# Fitting an antibody to a Rieske domain-containing protein

Our target is a Rieske domain-containing protein from Apibacter, and the sequence we use may represent just one domain of it.

Target sequence: MIKKNINLFLFFLIFSLFTHCTNGDKTISCFPNTSINVALDLGLPSNQNLASINGYVYVPAGPLSGTRGLIVINTSQGFVAYDRNAPHICPSESSTLEVVDDFYILCPDDGAQWLFNGQPIGDKAAGRPPKSYPAQLIGNMVYINYN

The site spans strands and neighbouring loops, mixing acidic side chains with hydrophobic ones and a lysine. We approach it with an antibody Fv, the paired variable domains of a heavy and a light chain.

Starting design: VH: EVQLVESGGGLIQPGGSLRLSCVVSGFTFSSSAISWIRQAPGKGLEWVSVIYSDDRTNYADSVKGRFTISRDSSQNTLYLQMNSLRAEDTAVYYCARSKYHLDAWGQGTLVTVSS VL: DIQMTQSPSPLSASVGDRVTITCQASQDIYRLLNWYQQKPGKAPKLLIHDASRLLAGVPSRFSGSGSGTDFTFTISSLQPEDIATYYCQQTVKLRYTFGGGTKVEIK

Predicted complex (target, then binder):
């Protein structure tokens, strides 16, 4: 009885912390809201870089691939997919994210940088990671889906 | 051709104010960050301030609260308003374009702060 | 702020010599370091960005390497036109900082 009541109390405290809506939006208000539905065949020459760790490809902009396209990276922790719209400034050609030296992600507009795991380097992005989408390898295909 | 041309330097007394201008051409002013960098006579380079394409700004601690960076996109001109000038502000002031590194520089304008 | 320490300063060398300049950051800056050349009376010119990437039009005798806190700039065969002061600069933090500079002279 006492152990069960303590667990319920701790559960309510933890649940209250998780239900508070604080700084959950990591992109700015002008960030495009798009659905993502992309499949990448690793057997195609254009996608062969994804077979190597830290290999990446760009997915062109489109109705289901974001207004500036995607960066898809094969990291040591699995595949990741990032929206090429920068998370911290309104979309433009100069704010479209790029990969540099198979090493980091760059916003050319202001020099904001991120590691491939989305961690900001320095303070230029005010702690905002790139917008990420679920990416899953099934067979020889990488699927990226988001609604 | 990308060009940046600074002006407005001169001799000023300590505590005085001065406004520098940087006129740019050959690139889209509203799509680039632009910085002020200074170099005291015989010394190295010191970054002073930056303004980004969305008008976010940042300053070196040595000038924060005294200097204000701004721009007028209709005139392709960057400004540095310098107030409460000190002898240690004596330097050549450069403006430089920064997409993500300082890849184009003006030739500088000299500011001398002396009594 | 990230402190950037360059050495040597100054440096004298003969035409044709291999010249090496080092730059040390006070904290990890990954590969996010630039090298600039400044000739007397002139504005600085960017030569190398992200530690090792030469800008278009920069002679191949210039090179850069390093990551983390320790970086090296090399002129493989010094030419008379390479007389200048060379600066490193970190690009990790918004408040960019430069090394103190290395003046390269022909002896």
């Amino acid at each position: 009885m006492i152990k069960k009541n303590i667990n319920l109390f701790l559960f309510f405290l933890i649940f209250s912390l998780f239900t508070h809506c604080t700084n959950g939006d990591k992109t700015i208000s002008c960030f495009p809201n798009t659905s993502i539905n992309v499949a990448l065949d690793l057997g195609l020459p254009s996608n062969q870089n994804l077979a190597s760790i830290n290999g990446y490809v760009y997915v062109p902009a489109g109705p289901l691939s974001g207004t500036r396209g995607l960066i898809v990276i094969n990291t040591s922790q699995g595949f990741v997919a990032y929206d090429r719209n920068a998370p911290h400034i309104c979309p433009s050609e100069s704010s479209t994210l790029e990969v540099v030296d198979d090493f980091y992600i760059l916003c050319p507009d202001d020099g904001a940088q991120w590691l491939f795991n989305g961690q900001p380097i320095g303070d230029k992005a005010a702690g905002r990671p790139p917008k990420s989408y679920p990416a899953q390898l099934i067979g020889n295909m990488v699927y990226i889906n988001y609604n | 051709e990308v060009q940046l041309v600074e002006s407005g330097g001169g001799l000023i007394q300590p505590g005085g104010s001065l406004r520098l201008s940087c006129v740019v051409s050959g690139f889209t002013f509203s799509s680039s960050a632009i910085s002020w960098i200074r170099q005291a006579p015989g010394k190295g380079l010191e970054w002073v301030s930056v303004i980004y394409s969305d008008d976010r700004t940042n300053y070196a601690d040595s000038v924060k609260g005294r200097f204000t960076i701004s721009r007028d996109s209709s005139q392709n001109t960057l400004y540095l308003q310098m107030n409460s000038l000190r002898a240690e502000d004596t330097a050549v002031y450069y403006c430089a374009r920064s997409k993500y590194h300082l890849d184009a520089w003006g030739q500088g304008t000299l500011v001398t702060v002396s009594s | 702020d990230i402190q950037m320490t360059q050495s040597p300063s100054p440096l004298s060398a003969s035409v044709g010599d291999r010249v090496t300049i080092t730059c040390q950051a006070s904290q990890d800056i990954y590969r996010l370091l630039n090298w600039y050349q400044q000739k007397p009376g002139k504005a600085p010119k960017l030569l190398i960005h992200d530690a090792s990437r030469l800008l278009a039009g920069v002679p191949s005798r210039f090179s850069g390497s390093g990551s983390g806190t320790d970086f090296t700039f090399t002129i493989s065969s010094l030419q008379p036109e390479d007389i200048a002061t060379y600066y490193c600069q970190q690009t990790v933090k918004l408040r960019y900082t430069f090394g103190g500079g290395t003046k390269v002279e022909i002896k």

Residues are numbered sequentially along each chain, without an antibody numbering scheme. Every structure and every effect on binding you will meet is computed, not measured.

At the outset, the heavy chain faces the target's Ile89, Leu106 and acidic pair Asp109 and Asp110. The light chain covers the target's Asp101, Phe103 and Tyr104, and the loop from Ile121 to Lys124. Each round makes replacements in the working design, our best so far, and is judged against it.

## Around the target's acidic residues

We begin with heavy Ser31Gln, heavy Arg56Lys and light Tyr96Asp. Following these replacements, the complex is predicted to be far less stable. Beforehand, heavy Ser31 makes a backbone hydrogen bond to the target's Ser94, heavy Arg56 forms a salt bridge with its Asp110, and light Tyr96 rests against its Lys124. Afterwards, the antibody cannot be placed reliably. Lysine keeps the positive charge but lacks arginine's broad hydrogen-bonding head, which might matter, though any of the three could be responsible.

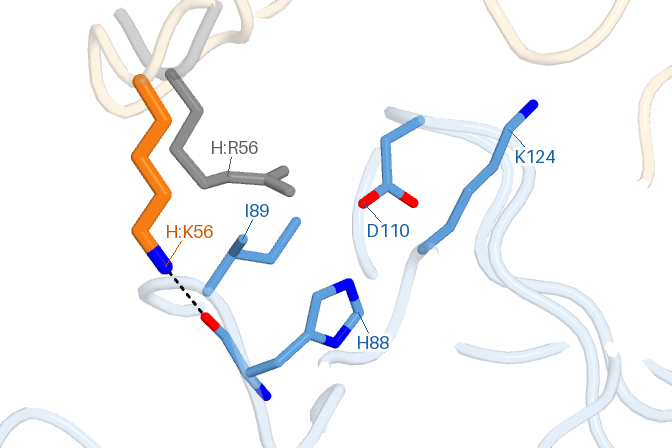
Heavy Arg56Lys near the target's Ile89 and Asp110, with the old side chain in gray, the new one in orange and target residues in blue. The close-ups each come from a single predicted structure, whose polar contacts are dashed; the text follows the consensus of the predictions, so the two can differ.

Next come heavy Ser32Thr and light Asp50Ser. The model suggests that they leave affinity lower than before. Heavy Ser32 only grazes the target's Asp109. Light Asp50 sits near a like charge, the target's Asp101, but also touches and hydrogen-bonds to its Tyr104. You might expect removing that repulsion to help, yet the variant's position is uncertain, and we have no new contacts to explain the loss.

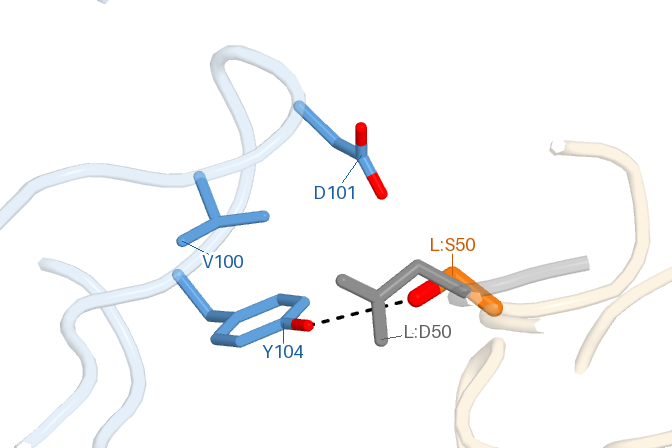
Light Asp50Ser with the target's Val100, Asp101 and Tyr104.

Round three pairs heavy Arg56Ser with light Thr91Asn. The predicted interaction suffers badly, and no dependable arrangement emerges. Serine is short and neutral, so it cannot recreate the salt bridge to the target's Asp110. Light Thr91 binds the target's Lys124 through its backbone, which asparagine could in principle also do. That makes the lost charge the easier explanation, but it remains an inference.

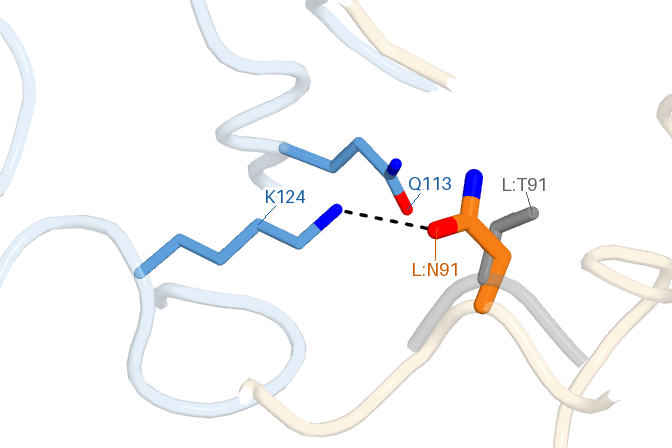
Light Thr91Asn beside the target's Gln113 and Lys124.

Now take heavy Lys99His with light Asp50Ile. This is likely a major setback. Heavy Lys99 shares a backbone-to-backbone hydrogen bond with the target's Asp110, and histidine might alter how that loop sits. Isoleucine at light 50 has no polar group to offer the target's Tyr104. With the modelled complex too uncertain to read, neither idea can be checked.

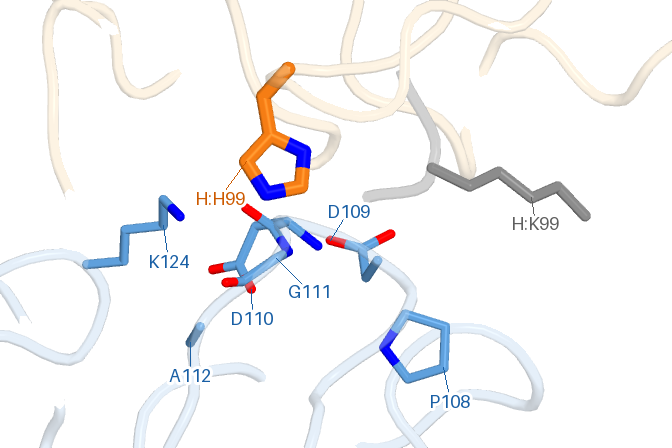
Heavy Lys99His, with the variant laid onto the earlier design's pose, near the target's Asp109, Asp110 and Gly111.

Following heavy Asp54Ser and light Arg53Met, the computed complex is much less stable. In the working design, heavy Asp54 leans on the target's Ile89, while light Arg53 forms a salt bridge with its Asp101. The variant finds no clear placement. Methionine offers length without charge, so that bridge is a plausible casualty. Five rounds in, we still hold the starting design.

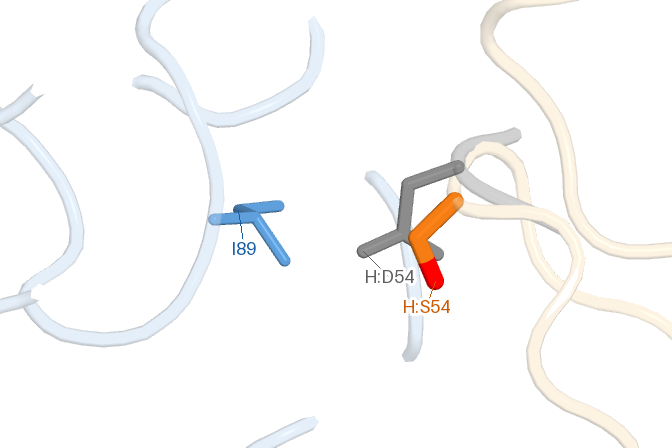
Heavy Asp54Ser by the target's Ile89, with the variant laid onto the earlier design's pose.

## The light chain's third loop

Round six brings light Leu94Tyr and light Tyr96Glu. The model suggests that they leave affinity higher than before. Light Tyr94 keeps leucine's backbone hydrogen bond to the target's Asp123 and its contact with Asp123 and Lys124, and adds a hydrogen bond to the backbone of Lys124. Light Glu96 forms a salt bridge with that same lysine, where tyrosine simply lay against it.

Elsewhere, light Arg31 comes to touch the target's Tyr104, while light Leu32 loses contact with it and light Asp50 loses its hydrogen bond. Heavy Ser31 also lets go of its bond to the target's Ser94. The new polar contacts seem to outweigh these losses, and both replacements enter the working design. Notice that the shorter acid, aspartate, appeared at light 96 in round one. Reach may matter, but that variant also changed the heavy chain.

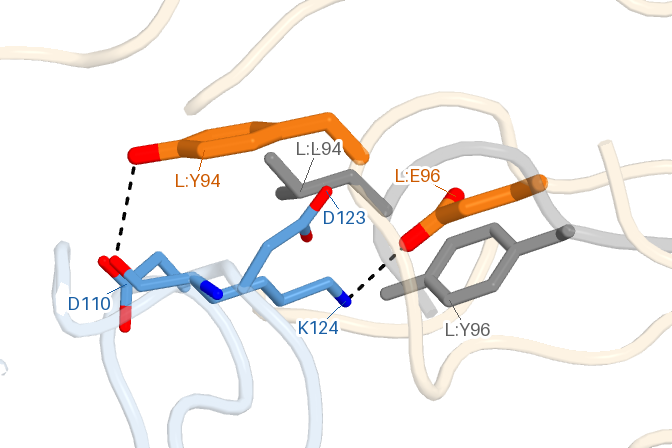
Light Leu94Tyr and Tyr96Glu with the target's Asp110, Asp123 and Lys124.

Then we have heavy Ser31Leu, light Tyr94Phe and light Glu96Gly. The modelled interaction suffers heavily. Heavy Ser31 by now only brushes the target's Ser94 and Asp109. Phenylalanine removes the hydroxyl at light 94, and glycine removes the acid paired with the target's Lys124. The variant cannot be positioned with confidence, which would fit a need for polar partners around that lysine.

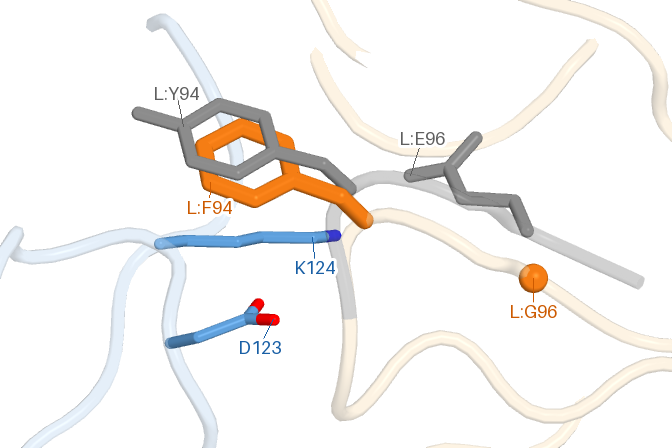
Light Tyr94Phe and Glu96Gly facing the target's Asp123 and Lys124.

Round eight changes three neighbours: light Val92Leu, Lys93Asn and Tyr94Trp. Together they are likely an improvement. The longer light Leu92 keeps valine's contact with the target's Ile121 and extends to Gly122. Light Asn93 lies against the target's Asp123, as lysine did, and adds a hydrogen bond to its backbone. Light Trp94 gives up tyrosine's contacts with the target's Lys124, but keeps the backbone bond to Asp123 and gains a further hydrogen bond to it. A closer fit around this loop probably explains the gain, although we cannot divide the credit. All three are carried forward.

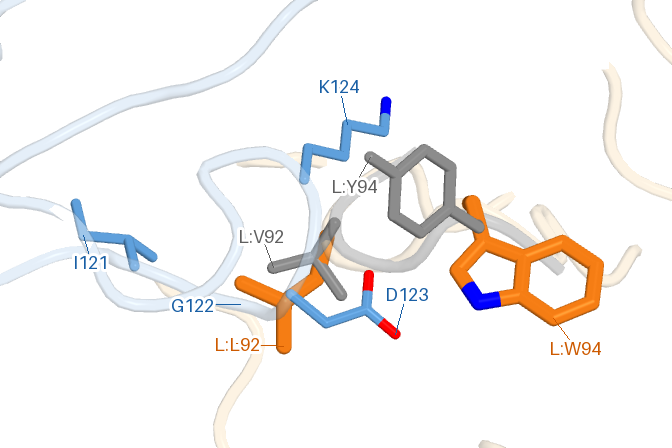
Light Tyr94Trp and Val92Leu along the target's Ile121, Gly122, Asp123 and Lys124.

## Across the heavy and light contacts

Following heavy Ser53His, heavy Tyr100Phe and light Arg31Val, the complex is expected to be far less stable. Heavy Ser53 hydrogen-bonds to the target's Asp109, and heavy Tyr100 lies over its Leu106 and Gly111. Light Arg31 only skims the target's Asp101, Phe103 and Tyr104. Histidine may be too bulky for serine's place, and the lost hydroxyl or charge could also count. The variant's placement is too doubtful to say.

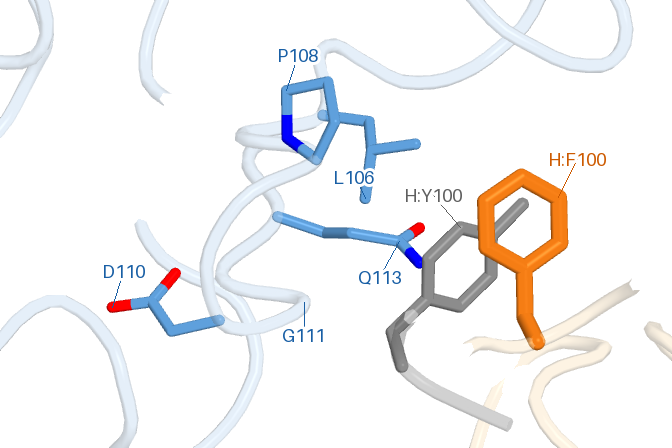
Heavy Tyr100Phe near the target's Leu106 and Gly111, with the variant laid onto the earlier design's pose.

Round ten combines heavy Arg56Tyr and light Leu32Phe. The model suggests that affinity ends up much lower, and offers no trustworthy structure. Tyrosine cannot supply arginine's charge to the target's Asp110. Phenylalanine, meanwhile, puts a rigid ring where light Leu32 meets the target's Gln113, and may crowd it.

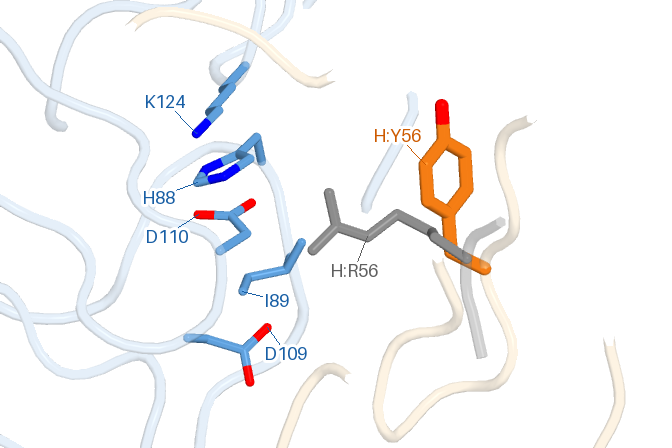
Heavy Arg56Tyr near the target's Asp109 and Asp110, with the variant laid onto the earlier design's pose.

With light Leu55Gln and light Asn93Asp, the predicted interaction suffers severely. This time we have contacts to read. Light 55 has no lasting contact with the target before or after. At light 93, a neutral amide that bonded to the backbone of the target's Asp123 becomes a negative charge beside that aspartate. Neighbouring light Trp94 loses its backbone bond and its snug contact with Asp123, although heavy Ser31 regains its bond to the target's Ser94. Repulsion is the natural reading, though an indirect effect from light 55 remains possible.

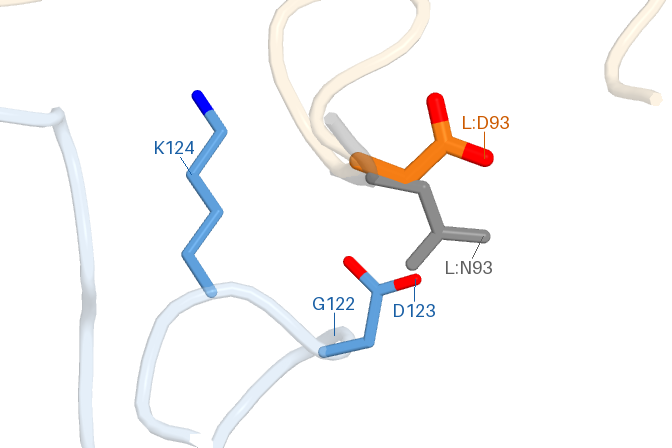
Light Asn93Asp beside the target's Gly122, Asp123 and Lys124.

Next, heavy Arg56Val comes with heavy Tyr100Gln. The pair is likely a large setback. Valine cannot form a salt bridge with the target's Asp110, and glutamine lacks the flat ring that covers its Leu106 and Gly111. The antibody no longer settles convincingly. Lysine, serine, tyrosine and valine have each now stood at heavy 56 in a variant predicted to be far worse, always alongside other changes.

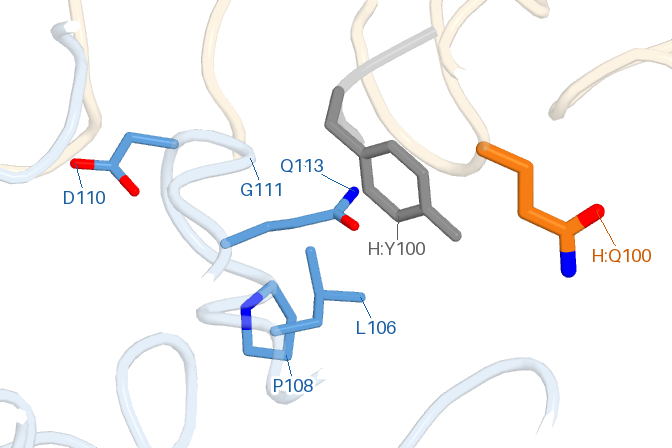
Heavy Tyr100Gln near the target's Leu106 and Gly111, with the variant laid onto the earlier design's pose.

Following light Asp50Arg and light Thr91Glu, the modelled complex is about equally stable. Light Asp50 has no persistent contact at this stage, whereas arginine touches the target's Val100, forms a salt bridge with Asp101 and hydrogen-bonds to Gln113. Light Glu91 preserves the backbone bond to the target's Lys124, while light Tyr30 loses contact with its Tyr104. The contacts look richer and do not really explain the flat result. The working design stays as it is.

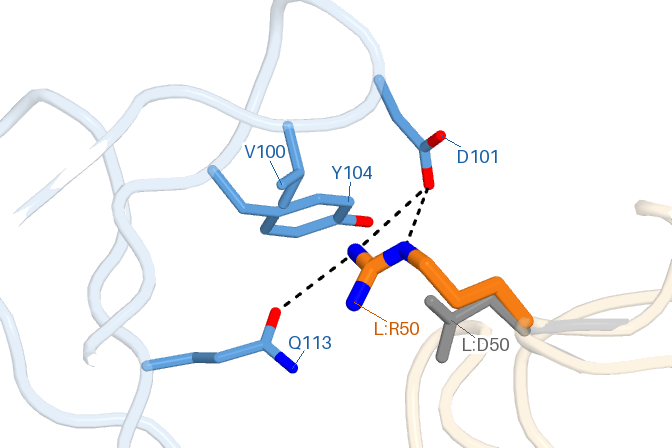
Light Asp50Arg among the target's Val100, Asp101, Tyr104 and Gln113.

Now consider heavy Ser53Leu with light Arg53Asp. The model suggests that they leave affinity far lower than before. Leucine has no hydroxyl for the hydrogen bond to the target's Asp109, and aspartate reverses the charge that paired with its Asp101. Neither new residue keeps a regular contact with the target, so both losses may contribute.

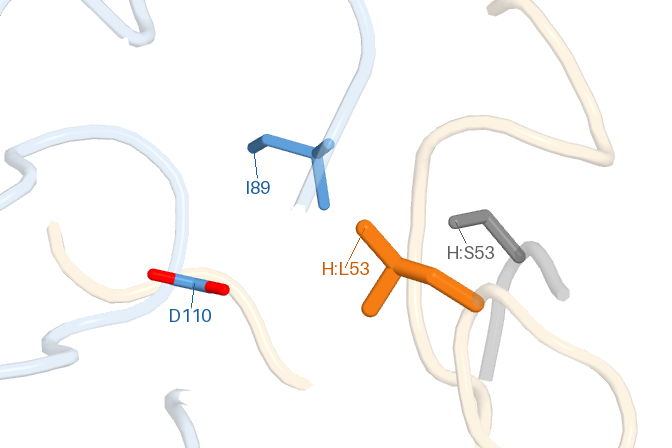
Heavy Ser53Leu with the target's Ile89 and Asp110, the old binder laid onto the new pose.

## The interface as a whole

The best design overall comes from round eight. It differs from the start by light Val92Leu, Lys93Asn, Leu94Trp and Tyr96Glu. Its predicted binding is far better than the start's, with moderate confidence in the modelled interface.

Final design: VH: EVQLVESGGGLIQPGGSLRLSCVVSGFTFSSSAISWIRQAPGKGLEWVSVIYSDDRTNYADSVKGRFTISRDSSQNTLYLQMNSLRAEDTAVYYCARSKYHLDAWGQGTLVTVSS VL: DIQMTQSPSPLSASVGDRVTITCQASQDIYRLLNWYQQKPGKAPKLLIHDASRLLAGVPSRFSGSGSGTDFTFTISSLQPEDIATYYCQQTLNWRETFGGGTKVEIK

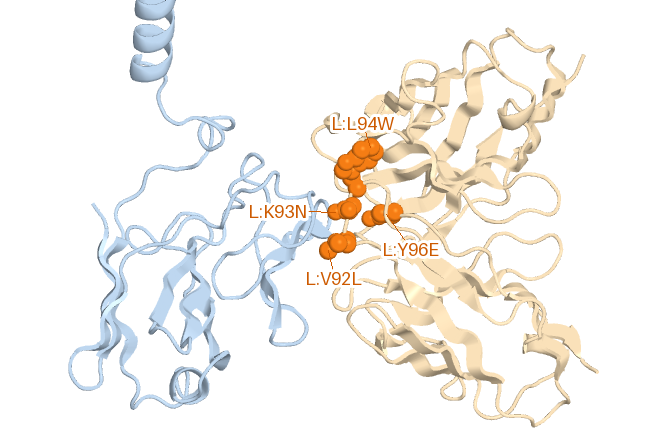
The whole final complex, with the target in pale blue, the binder in pale orange and side chains that differ from the start as orange spheres.

So what does this target want? Bearing in mind that no replacement was tried alone, the predictions favor a close fit to its loop from Ile121 to Lys124. That means leucine at light 92, a neutral hydrogen-bonding amide at light 93, a large aromatic able to hydrogen-bond at light 94, and glutamate at light 96 for the lysine. Light 91 contributes through its backbone.

They also favor keeping partners for the target's other acids: arginine at heavy 56 for Asp110, arginine at light 53 for Asp101, and a small hydroxyl at heavy 53 for Asp109. Heavy Tyr100 supplies a ring over the target's Leu106, with heavy Tyr52, light Tyr30 and light Leu32 filling out the contact surface.

The predictions argue against putting an acid at light 93 or light 53, giving up those salt bridges, or adding bulk at heavy 53. An extra salt bridge from light 50 is no guarantee of a better design.